# Side-chain replacements in a minibinder against an NmrA-like domain-containing protein

The target was an NmrA-like domain-containing protein.

Target sequence: MFRHEIEKYLKKKTKGTDMEWTILRPVAFFENFTPDYLGKVFTTAWKMSLKGKPLQLVATSDIGLFAAAAFMNPEASKNHAFSLAGDELTLDQMSESFQKLTGKKVPTTYWIPVWLMMAAVKELGVMFQWFHDEGYGADIPALKNLNPALKTFEDWLKEDSQFETR

Starting binder sequence: MFLFRKSAQELIREQVQKNLEKLIAKDPDLEKGSPLREIDASSDPDGIVEEIVLIRRETGDRIRLPLYIVTPRSIRRFSQELRKR

Backbone model:
Amino acid sequence: MFRHEIEKYLKKKTKGTDMEWTILRPVAFFENFTPDYLGKVFTTAWKMSLKGKPLQLVATSDIGLFAAAAFMNPEASKNHAFSLAGDELTLDQMSESFQKLTGKKVPTTYWIPVWLMMAAVKELGVMFQWFHDEGYGADIPALKNLNPALKTFEDWLKEDSQFETR
Amino acid sequence: MFLFRKSAQELIREQVQKNLEKLIAKDPDLEKGSPLREIDASSDPDGIVEEIVLIRRETGDRIRLPLYIVTPRSIRRFSQELRKR
């Protein structure tokens, strides 16, 4: 496991020293959701691959905020790893929120080109399969307790996205 | 992430810097320092390793944190390992 390899490396390099570390594990970024073609590819791949299972997502501004908080509170964060997510949504839940806030359907594209892209770019297809088979495991209630302003999809859509909301 | 114009690392670094600047602006005892050096123990290219230095004005003390941020590239490598099993 890649996360496990990084943590083993850090533990090996820091053994017998006073070096401190913090690992942040952000999940999928809300910023993948855009009105352009690549954003449509993201939502179409999500629809095709997750098959009703939820996906965890995070605003990149929240990644930055938790990183800054770790610098300012090293006793709570030293030698710990934190998975970061702000929301967990099925495609249907995301689509419902999007339509409520914008009055429009979630932008998608034709599934055949996306399927071909995922077959041709193996890393992309394997990543979405992993989202379906295993997925992320961030503890969103705990993160919300630490930062009550942690952004949901609706917060991010209104505040940071490239979409216009009502 | 893989669909952005910027790499995920650049995007994350921009957000980290932006939020640190907000914290510095709120706390008159803090200022941004120059990095003393890059972290020499950072031989693993799979994460972001960054040394950010803040200086406490009252004491001159330096606050340093070597930070690993595991990016979407980590997810891809993890997926490749699953296929080997």
């Amino acid at each position: 496991m890649f996360r496990h390899e990084i943590e083993k490396y850090l533990k090996k390099k820091t053994k017998g020293t006073d070096m401190e570390w913090t690992i942040l594990r952000p999940v999928a970024f809300f910023e993948n959701f855009t009105p352009d073609y690549l954003g449509k590819v993201f939502t179409t791949a999500w629809k095709m691959s997750l098959k009703g299972k939820p996906l965890q997502l995070v605003a990149t501004s929240d990644i930055g905020l938790f990183a800054a908080a770790a610098f300012m509170n090293p006793e709570a964060s030293k030698n710990h790893a934190f998975s970061l997510a702000g929301d967990e949504l099925t495609l249907d839940q995301m689509s419902e929120s999007f339509q409520k806030l914008t009055g429009k359907k979630v932008p998608t594209t034709y599934w055949i080109p996306v399927w071909l892209m995922m077959a041709a770019v193996k890393e992309l297809g394997v990543m979405f399969q992993w989202f379906h088979d295993e997925g992320y495991g961030a503890d969103i209630p705990a993160l919300k307790n630490l930062n009550p302003a942690l952004k949901t999809f609706e917060d991010w859509l209104k505040e940071d996205s490239q979409f216009e909301t009502r | 992430m893989f669909l952005f114009r910027k790499s995920a690392q650049e995007l994350i670094r921009e957000q980290v810097q932006k939020n640190l600047e907000k914290l510095i602006a709120k706390d008159p005892d803090l200022e941004k320092g120059s990095p003393l050096r890059e972290i020499d123990a950072s031989s693993d290219p799979d994460g972001i390793v960054e040394e950010i230095v803040l200086i406490r004005r009252e004491t001159g003390d330096r606050i340093r944190l070597p930070l690993y941020i595991v990016t979407p590239r980590s997810i891809r490598r993890f997926s490749q390992e699953l296929r080997k099993r």

All structures and outcomes were predicted computationally and were not measured by experiment.

## The binder's third strand and its surroundings

Variant 1 changed the binder's L to M at position 20 (helix 1), L to H at 65 (strand 3) and T to P at 71 (a loop). The starting design had no reliable placement from which to read contacts. The variant ranked better and became the template. M20 lay against target A68 and F71, while H65 touched target W21 and F71 and hydrogen-bonded to T22 and the E20 backbone. P71 made no steady contact, so the other two were the likelier anchors.

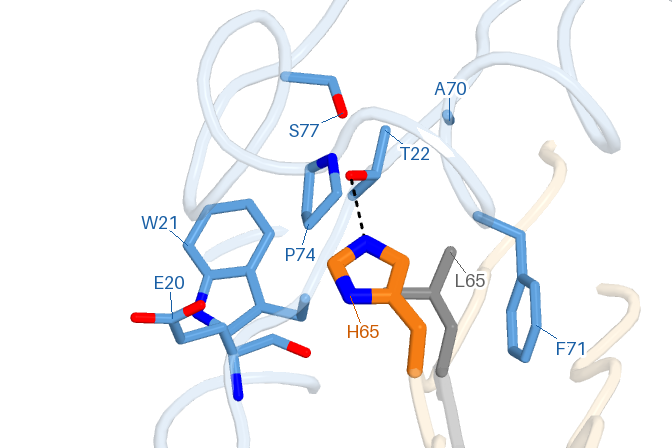
L to H at position 65, with the old side chain gray, the new one orange, and target residues including E20, W21, T22 and F71 blue. These views use one predicted model apiece and draw its polar contacts as dashes; a bond that most other predictions lack is treated as absent in the text.

Variant 2 combined V to Q at position 16 (helix 1) with D to Y at 44 and P to F at 72 (both loops). V16 had touched target A67, P72 target V27 and F29, and D44 nothing consistently. It scored far below the template and could not be placed reliably. Polar glutamine or bulky phenylalanine may have fitted these nonpolar sites poorly.

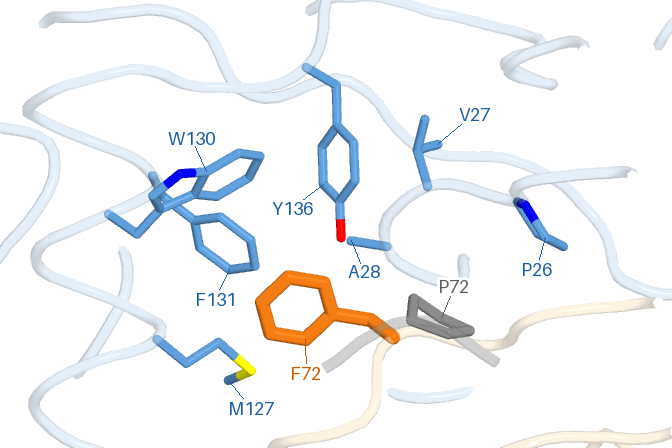
P to F at position 72, near target P26, V27 and W130.

Variant 3 carried L to N at position 3, S to M at 43, Y to E at 68 and I to V at 75. Loop residues L3 and S43 lacked steady partners. Y68 in strand 3 had covered target I6 and I23 and paired with the T22 and L24 backbone; I75 in helix 2 had met target N32, V41 and F42. The calculation disfavored the variant. Its placement became uncertain, perhaps because glutamate brought charge into a hydrophobic site.

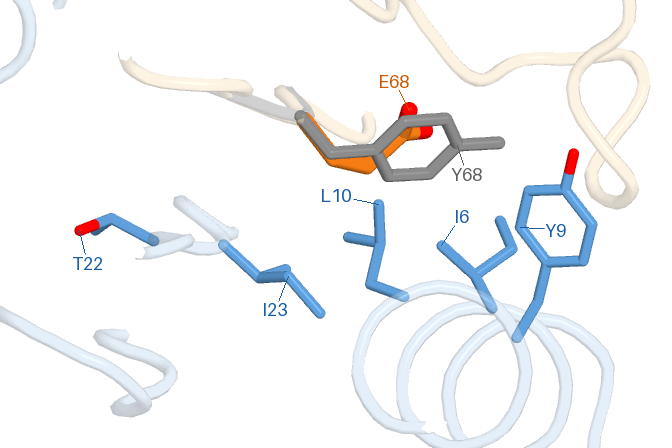
Y to E at position 68, near target I6, L10 and I23.

In variant 4, the replacements were L to D at position 23 (helix 1), I to Q at 39 (a loop), and I to L at 75 and R to M at 77 (helix 2). Only L23, on target A68 and M72, and I75, on target N32, V41 and F42, had steady contacts. The variant ranked worse, with no dependable binding mode. Aspartate plausibly mismatched the nonpolar surface beneath position 23.

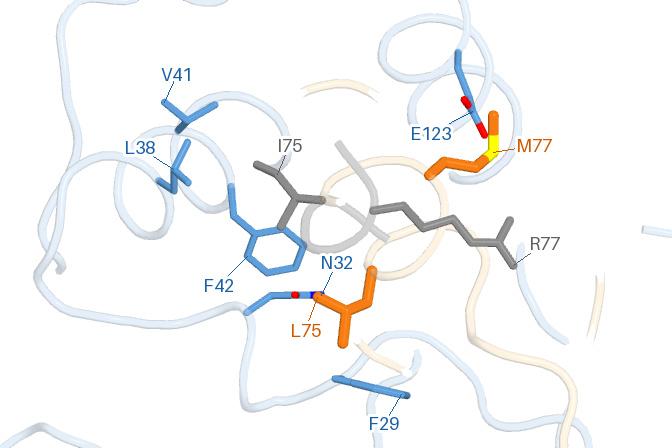
I to L at position 75 and R to M at 77, overlaid on the template's pose near target N32, V41 and F42.

Variant 5 introduced A to Q at position 41, I to W at 69 and S to A at 74. I69 in strand 3 had rested on target L24 and P26; in the loops, S74 had grazed target N32 and M127, and A41 had no lasting contact. By the model, binding became less likely. No clear arrangement emerged, possibly because tryptophan crowded the paired strands.

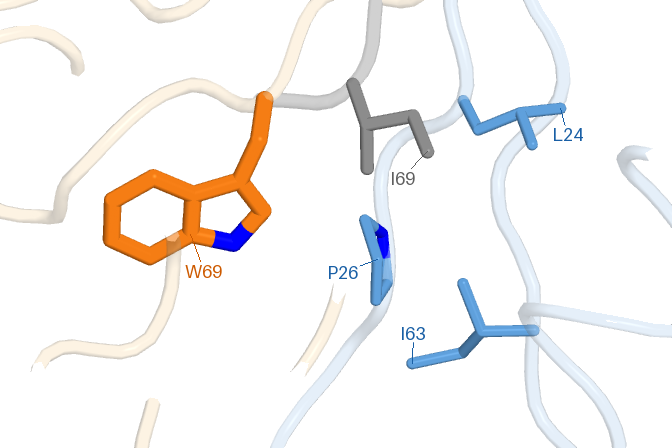
I to W at position 69, near target L24, P26 and I63.

Variant 6 changed E to Q at position 38, D to E at 44 and I to G at 69. Neither loop residue had engaged the target steadily, whereas I69 had covered target L24 and P26. It scored below the template and lost its defined placement. Glycine probably removed hydrophobic contact and loosened the strand.

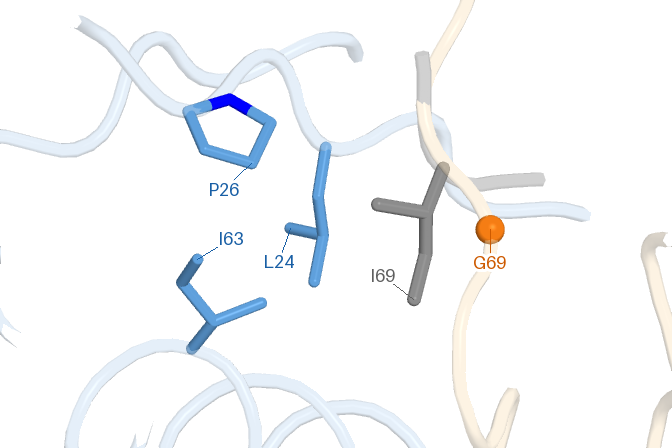
I to G at position 69, overlaid on the template's pose near target L24, P26 and I63.

Variant 7 combined L to Q at position 54 (strand 2), H to F at 65, V to A at 70 (a loop) and R to Y at 76 (helix 2). L54 had touched target F71, and V70 target I6 and the L24 backbone. H65 had hydrogen-bonded to target E20 and T22, and R76 to target E31 and N32. The variant ranked worse and could not be positioned with confidence. Lost hydrogen bonds and reduced nonpolar contact may both have contributed.

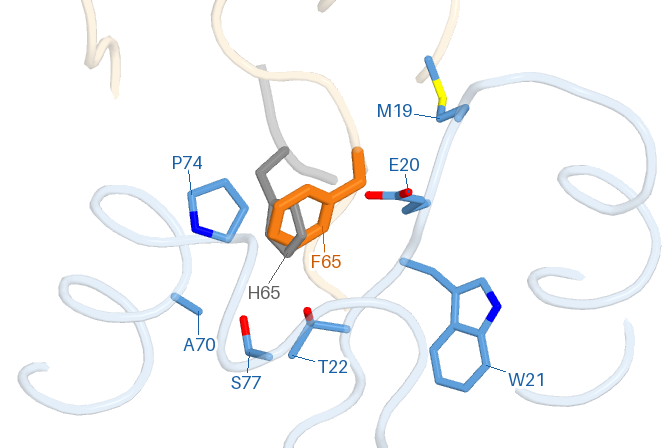
H to F at position 65, near target E20, W21 and T22.

## The binder's helices and loops

Variant 8 carried N to M at position 19 (helix 1), E to Y at 38, I to F at 52 (strand 2) and P to K at 71. N19 had touched target G64 and L65, I52 target F71, and the loop residues nothing steadily. It ranked about level with the template, which was retained. The replaced positions kept their partners, suggesting tolerance. New backbone hydrogen bonds from binder M1 to target V27 and F29 brought no net gain.

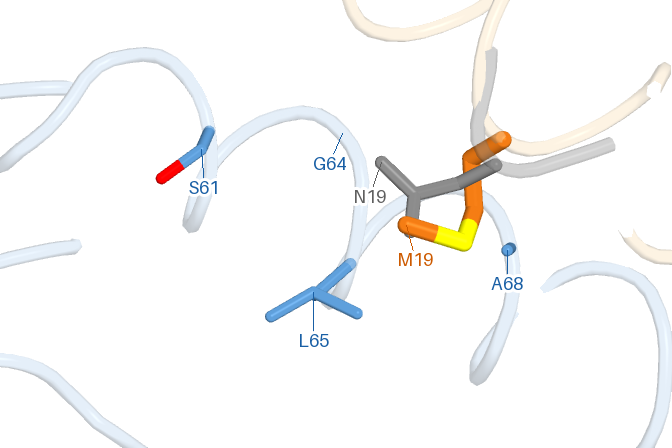
N to M at position 19, near target G64 and L65.

Variant 9 changed only R to F at position 5, where the loop arginine had formed a salt bridge with target D36, hydrogen-bonded to T34 and touched L38. The replacement was disfavored by the calculation, and placement became unreliable. Phenylalanine can make neither polar interaction, which suggested that these had helped orient the binder.

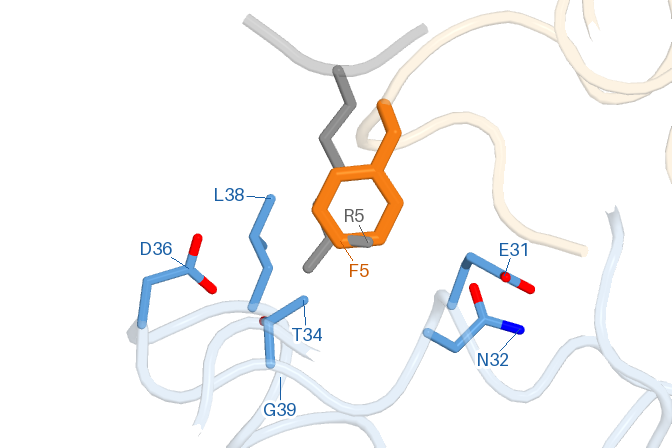
R to F at position 5, near target T34, D36 and L38.

Variant 10 introduced R to P at position 64 and P to L at 66 (strand 3), R to Y at 73 (a loop) and E to Y at 81 (helix 2). R64 and P66 had touched target M19, with P66 also bonded to the T22 backbone. R73 had met target M127, and E81 had sat near the like-charged target E123. The variant scored far above the template and replaced it.

P64 added target D18. L66 reached target L10, T14 and W21 and gained a backbone hydrogen bond with E20, probably because leucine has the amide hydrogen that proline lacks. Y73 added target A28 and hydrogen bonds to N32 and the F29 backbone. Y81 lay on target Q129 and W130 and hydrogen-bonded to D133, presumably also relieving repulsion. The individual contributions could not be separated.

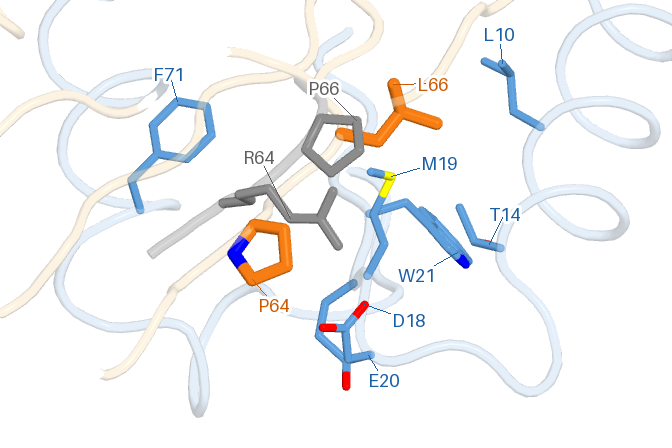
P to L at position 66 and R to P at 64, near target L10, M19, E20 and W21.

In variant 11, the replacements were L to M at position 23, L to S at 67 (strand 3) and Q to E at 80 (helix 2). L23 had contacted target A68 and M72, and L67 target T22, L24 and A67; Q80 had brushed target M1 and F2. The model judged it less likely to bind. M23 kept its partners and E80 stayed peripheral, but S67 made only glancing contacts, pointing to lost hydrophobic packing.

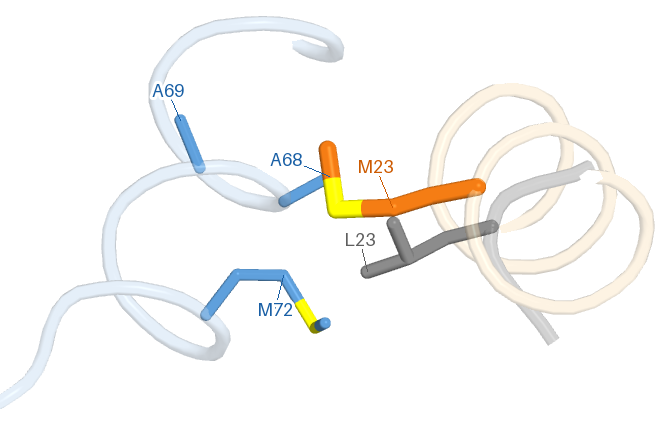
L to M at position 23, near target A68, A69 and M72.

Variant 12 changed only D to I at position 44, a loop residue that by then touched target I6. It ranked worse. I44 met target Y9 instead, while binder D40 left that tyrosine and binder R37 lost its salt bridge with target D18. The loop apparently rearranged, but other contacts formed, and the cause remained unclear.

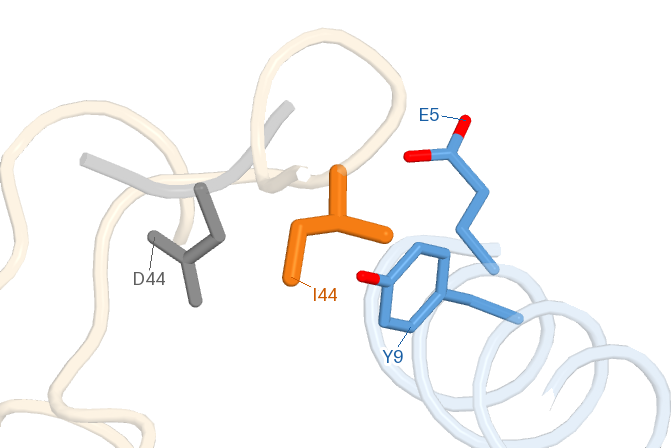
D to I at position 44, with the template overlaid on the new pose near target E5 and Y9.

## The strand pairing and adjacent target helices

Variant 13 combined A to M at position 8 (helix 1), L to F at 30 (strand 1), H to F at 65 and Y to W at 81. A8 had touched target F29 and L30 target M72; H65 and Y81 had hydrogen-bonded to target T22 and D133, respectively. The calculation strongly disfavored it. The binder shifted, both hydrogen bonds disappeared, and W81 merely grazed target E134. Aromatic bulk seemingly could not substitute for polar groups, although the larger M8, now reaching target E31 and N32, might also have displaced the binder.

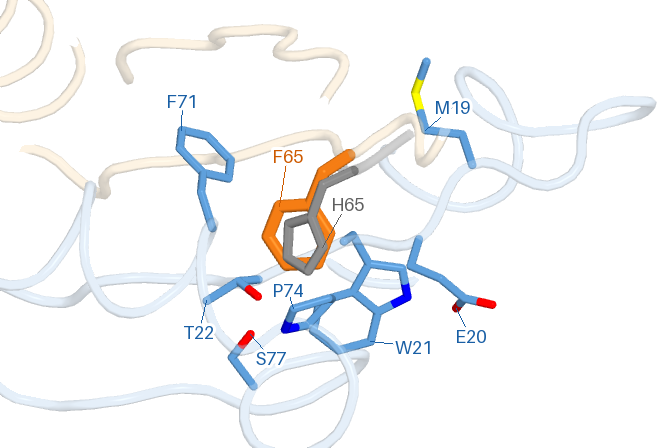
H to F at position 65, near target E20, T22, F71 and P74.

Variant 14 carried R to M at position 37 (a loop), V to T at 49 and L to A at 54 (strand 2), and V to S at 70. R37 had formed a salt bridge with target D18, and the others had touched target L10, F71 and R25, respectively. It scored below the template. The bridge vanished and T49 disengaged, although M37 reached target L10 and S70 hydrogen-bonded to target E7. Reduced hydrophobic bulk in and near the strands may have outweighed those gains.

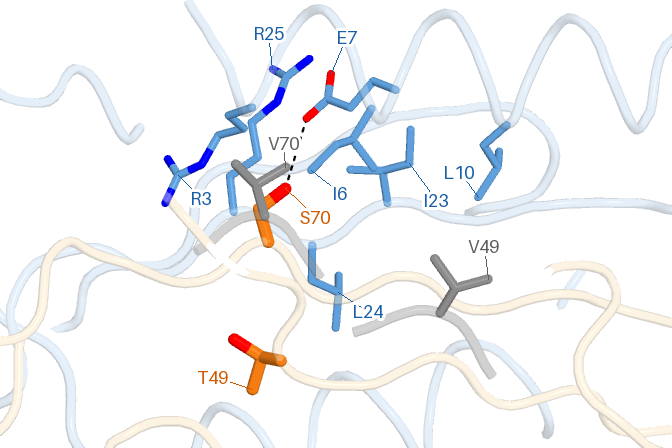
V to S at position 70 and V to T at 49, near target E7, L10 and R25.

Variant 15 changed D to H at position 44, E to F at 50 (strand 2), Y to F at 68 and F to Y at 78 (helix 2). D44 had touched target I6, and E50 nothing steadily. Y68 had contacted target I6, E7, L10 and I23, and F78 target V126, M127 and W130. The variant ranked better and was carried forward. H44 and F68 both met target Y9, F50 brushed target F71, and Y78 kept target M127 and W130. Binder M20, I24 and L36 gained contacts around target F71 and M72, so broader nonpolar coverage was a plausible collective cause.

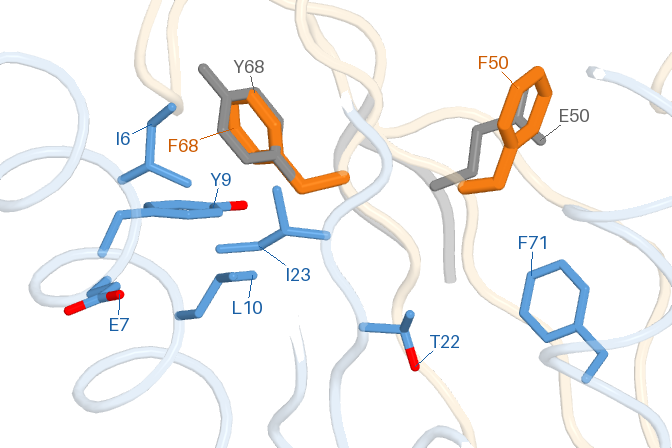
Y to F at position 68 and E to F at 50, near target I6, Y9, L10 and F71.

Variant 16 changed only L to V at position 67, where leucine had contacted target T22, L24, A67 and F71. Favored by the calculation, it became the template. V67 kept all but T22, and binder H65 hydrogen-bonded to the target E20 backbone in place of binder P64. Valine, which suits strands and, unlike serine, is hydrophobic, may have seated the strand better.

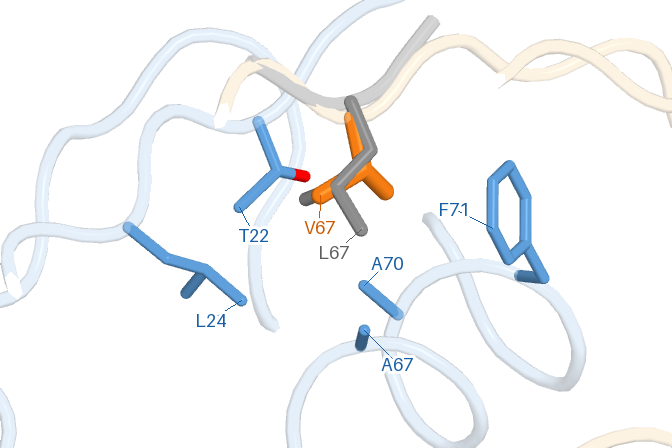
L to V at position 67, near target L24, A67 and F71.

Variant 17 introduced H to N at position 44, E to D at 51 (strand 2), F to I at 68 and R to P at 76. H44 had touched target Y9, F68 had covered target I6, Y9, L10 and I23, and R76 had formed a salt bridge with target E5; E51 had made only faint contacts. The variant ranked far worse. N44 left target Y9, D51 disengaged and the bridge disappeared, while I68 kept its backbone pairing but otherwise touched only target L10. Losing the ring and placing proline in helix 2 were both likely costs.

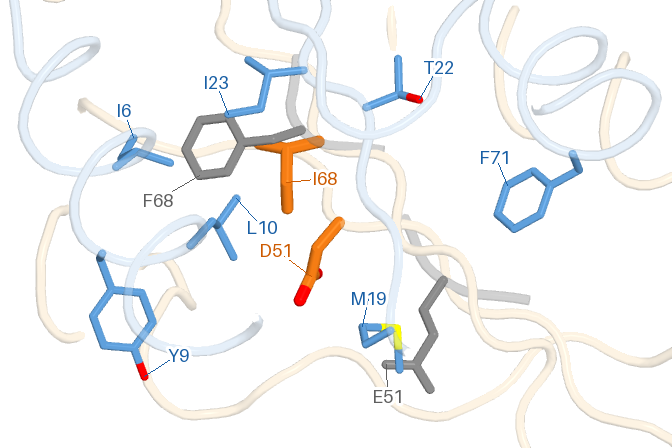
F to I at position 68 and E to D at 51, near target I6, Y9, L10 and M19.

## The whole interface

Variant 16 was best overall, ranking far better than the start with a confidently predicted interface. It accumulated the replacements of variants 1, 10, 15 and 16.

Final binder sequence: MFLFRKSAQELIREQVQKNMEKLIAKDPDLEKGSPLREIDASSHPDGIVFEIVLIRRETGDRIPHLVFIVPPYSIRRYSQYLRKR

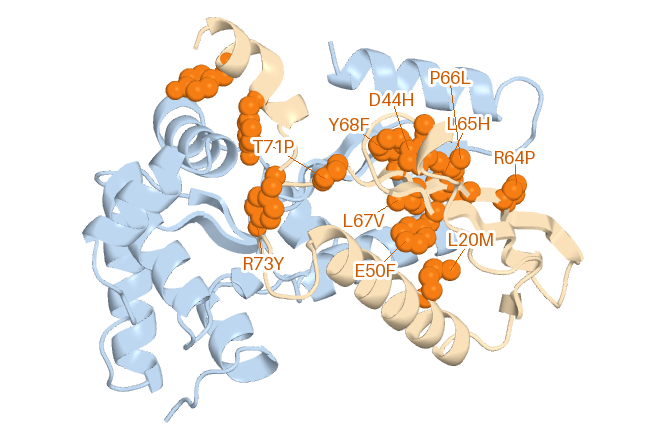
The final complex, with the target pale blue, the binder pale orange and side chains differing from the start as orange spheres.

The predictions favored a binder strand paired with the backbone of target E20, T22 and L24. Along it, they favored histidine at binder position 65 to hydrogen-bond with target T22, leucine rather than proline at 66, compact valine at 67, an aromatic ring at 68 against target I6, Y9 and L10, and isoleucine at 69. Around it, they favored nonpolar residues at 20, 23 and 54 over target A68, F71 and M72, arginine at 5 beside target D36, and tyrosines at 73 and 81 that could both pack and hydrogen-bond.

Disfavored variants put charged or polar groups on hydrophobic sites (16, 23, 67, 68), removed hydrogen-bonding groups (5, 65, 81), sharply changed size at 69, or placed isoleucine at 44 or proline in helix 2. Only replacements at 5, 44 and 67 were tested alone, so the other preferences remained inferences from combined changes.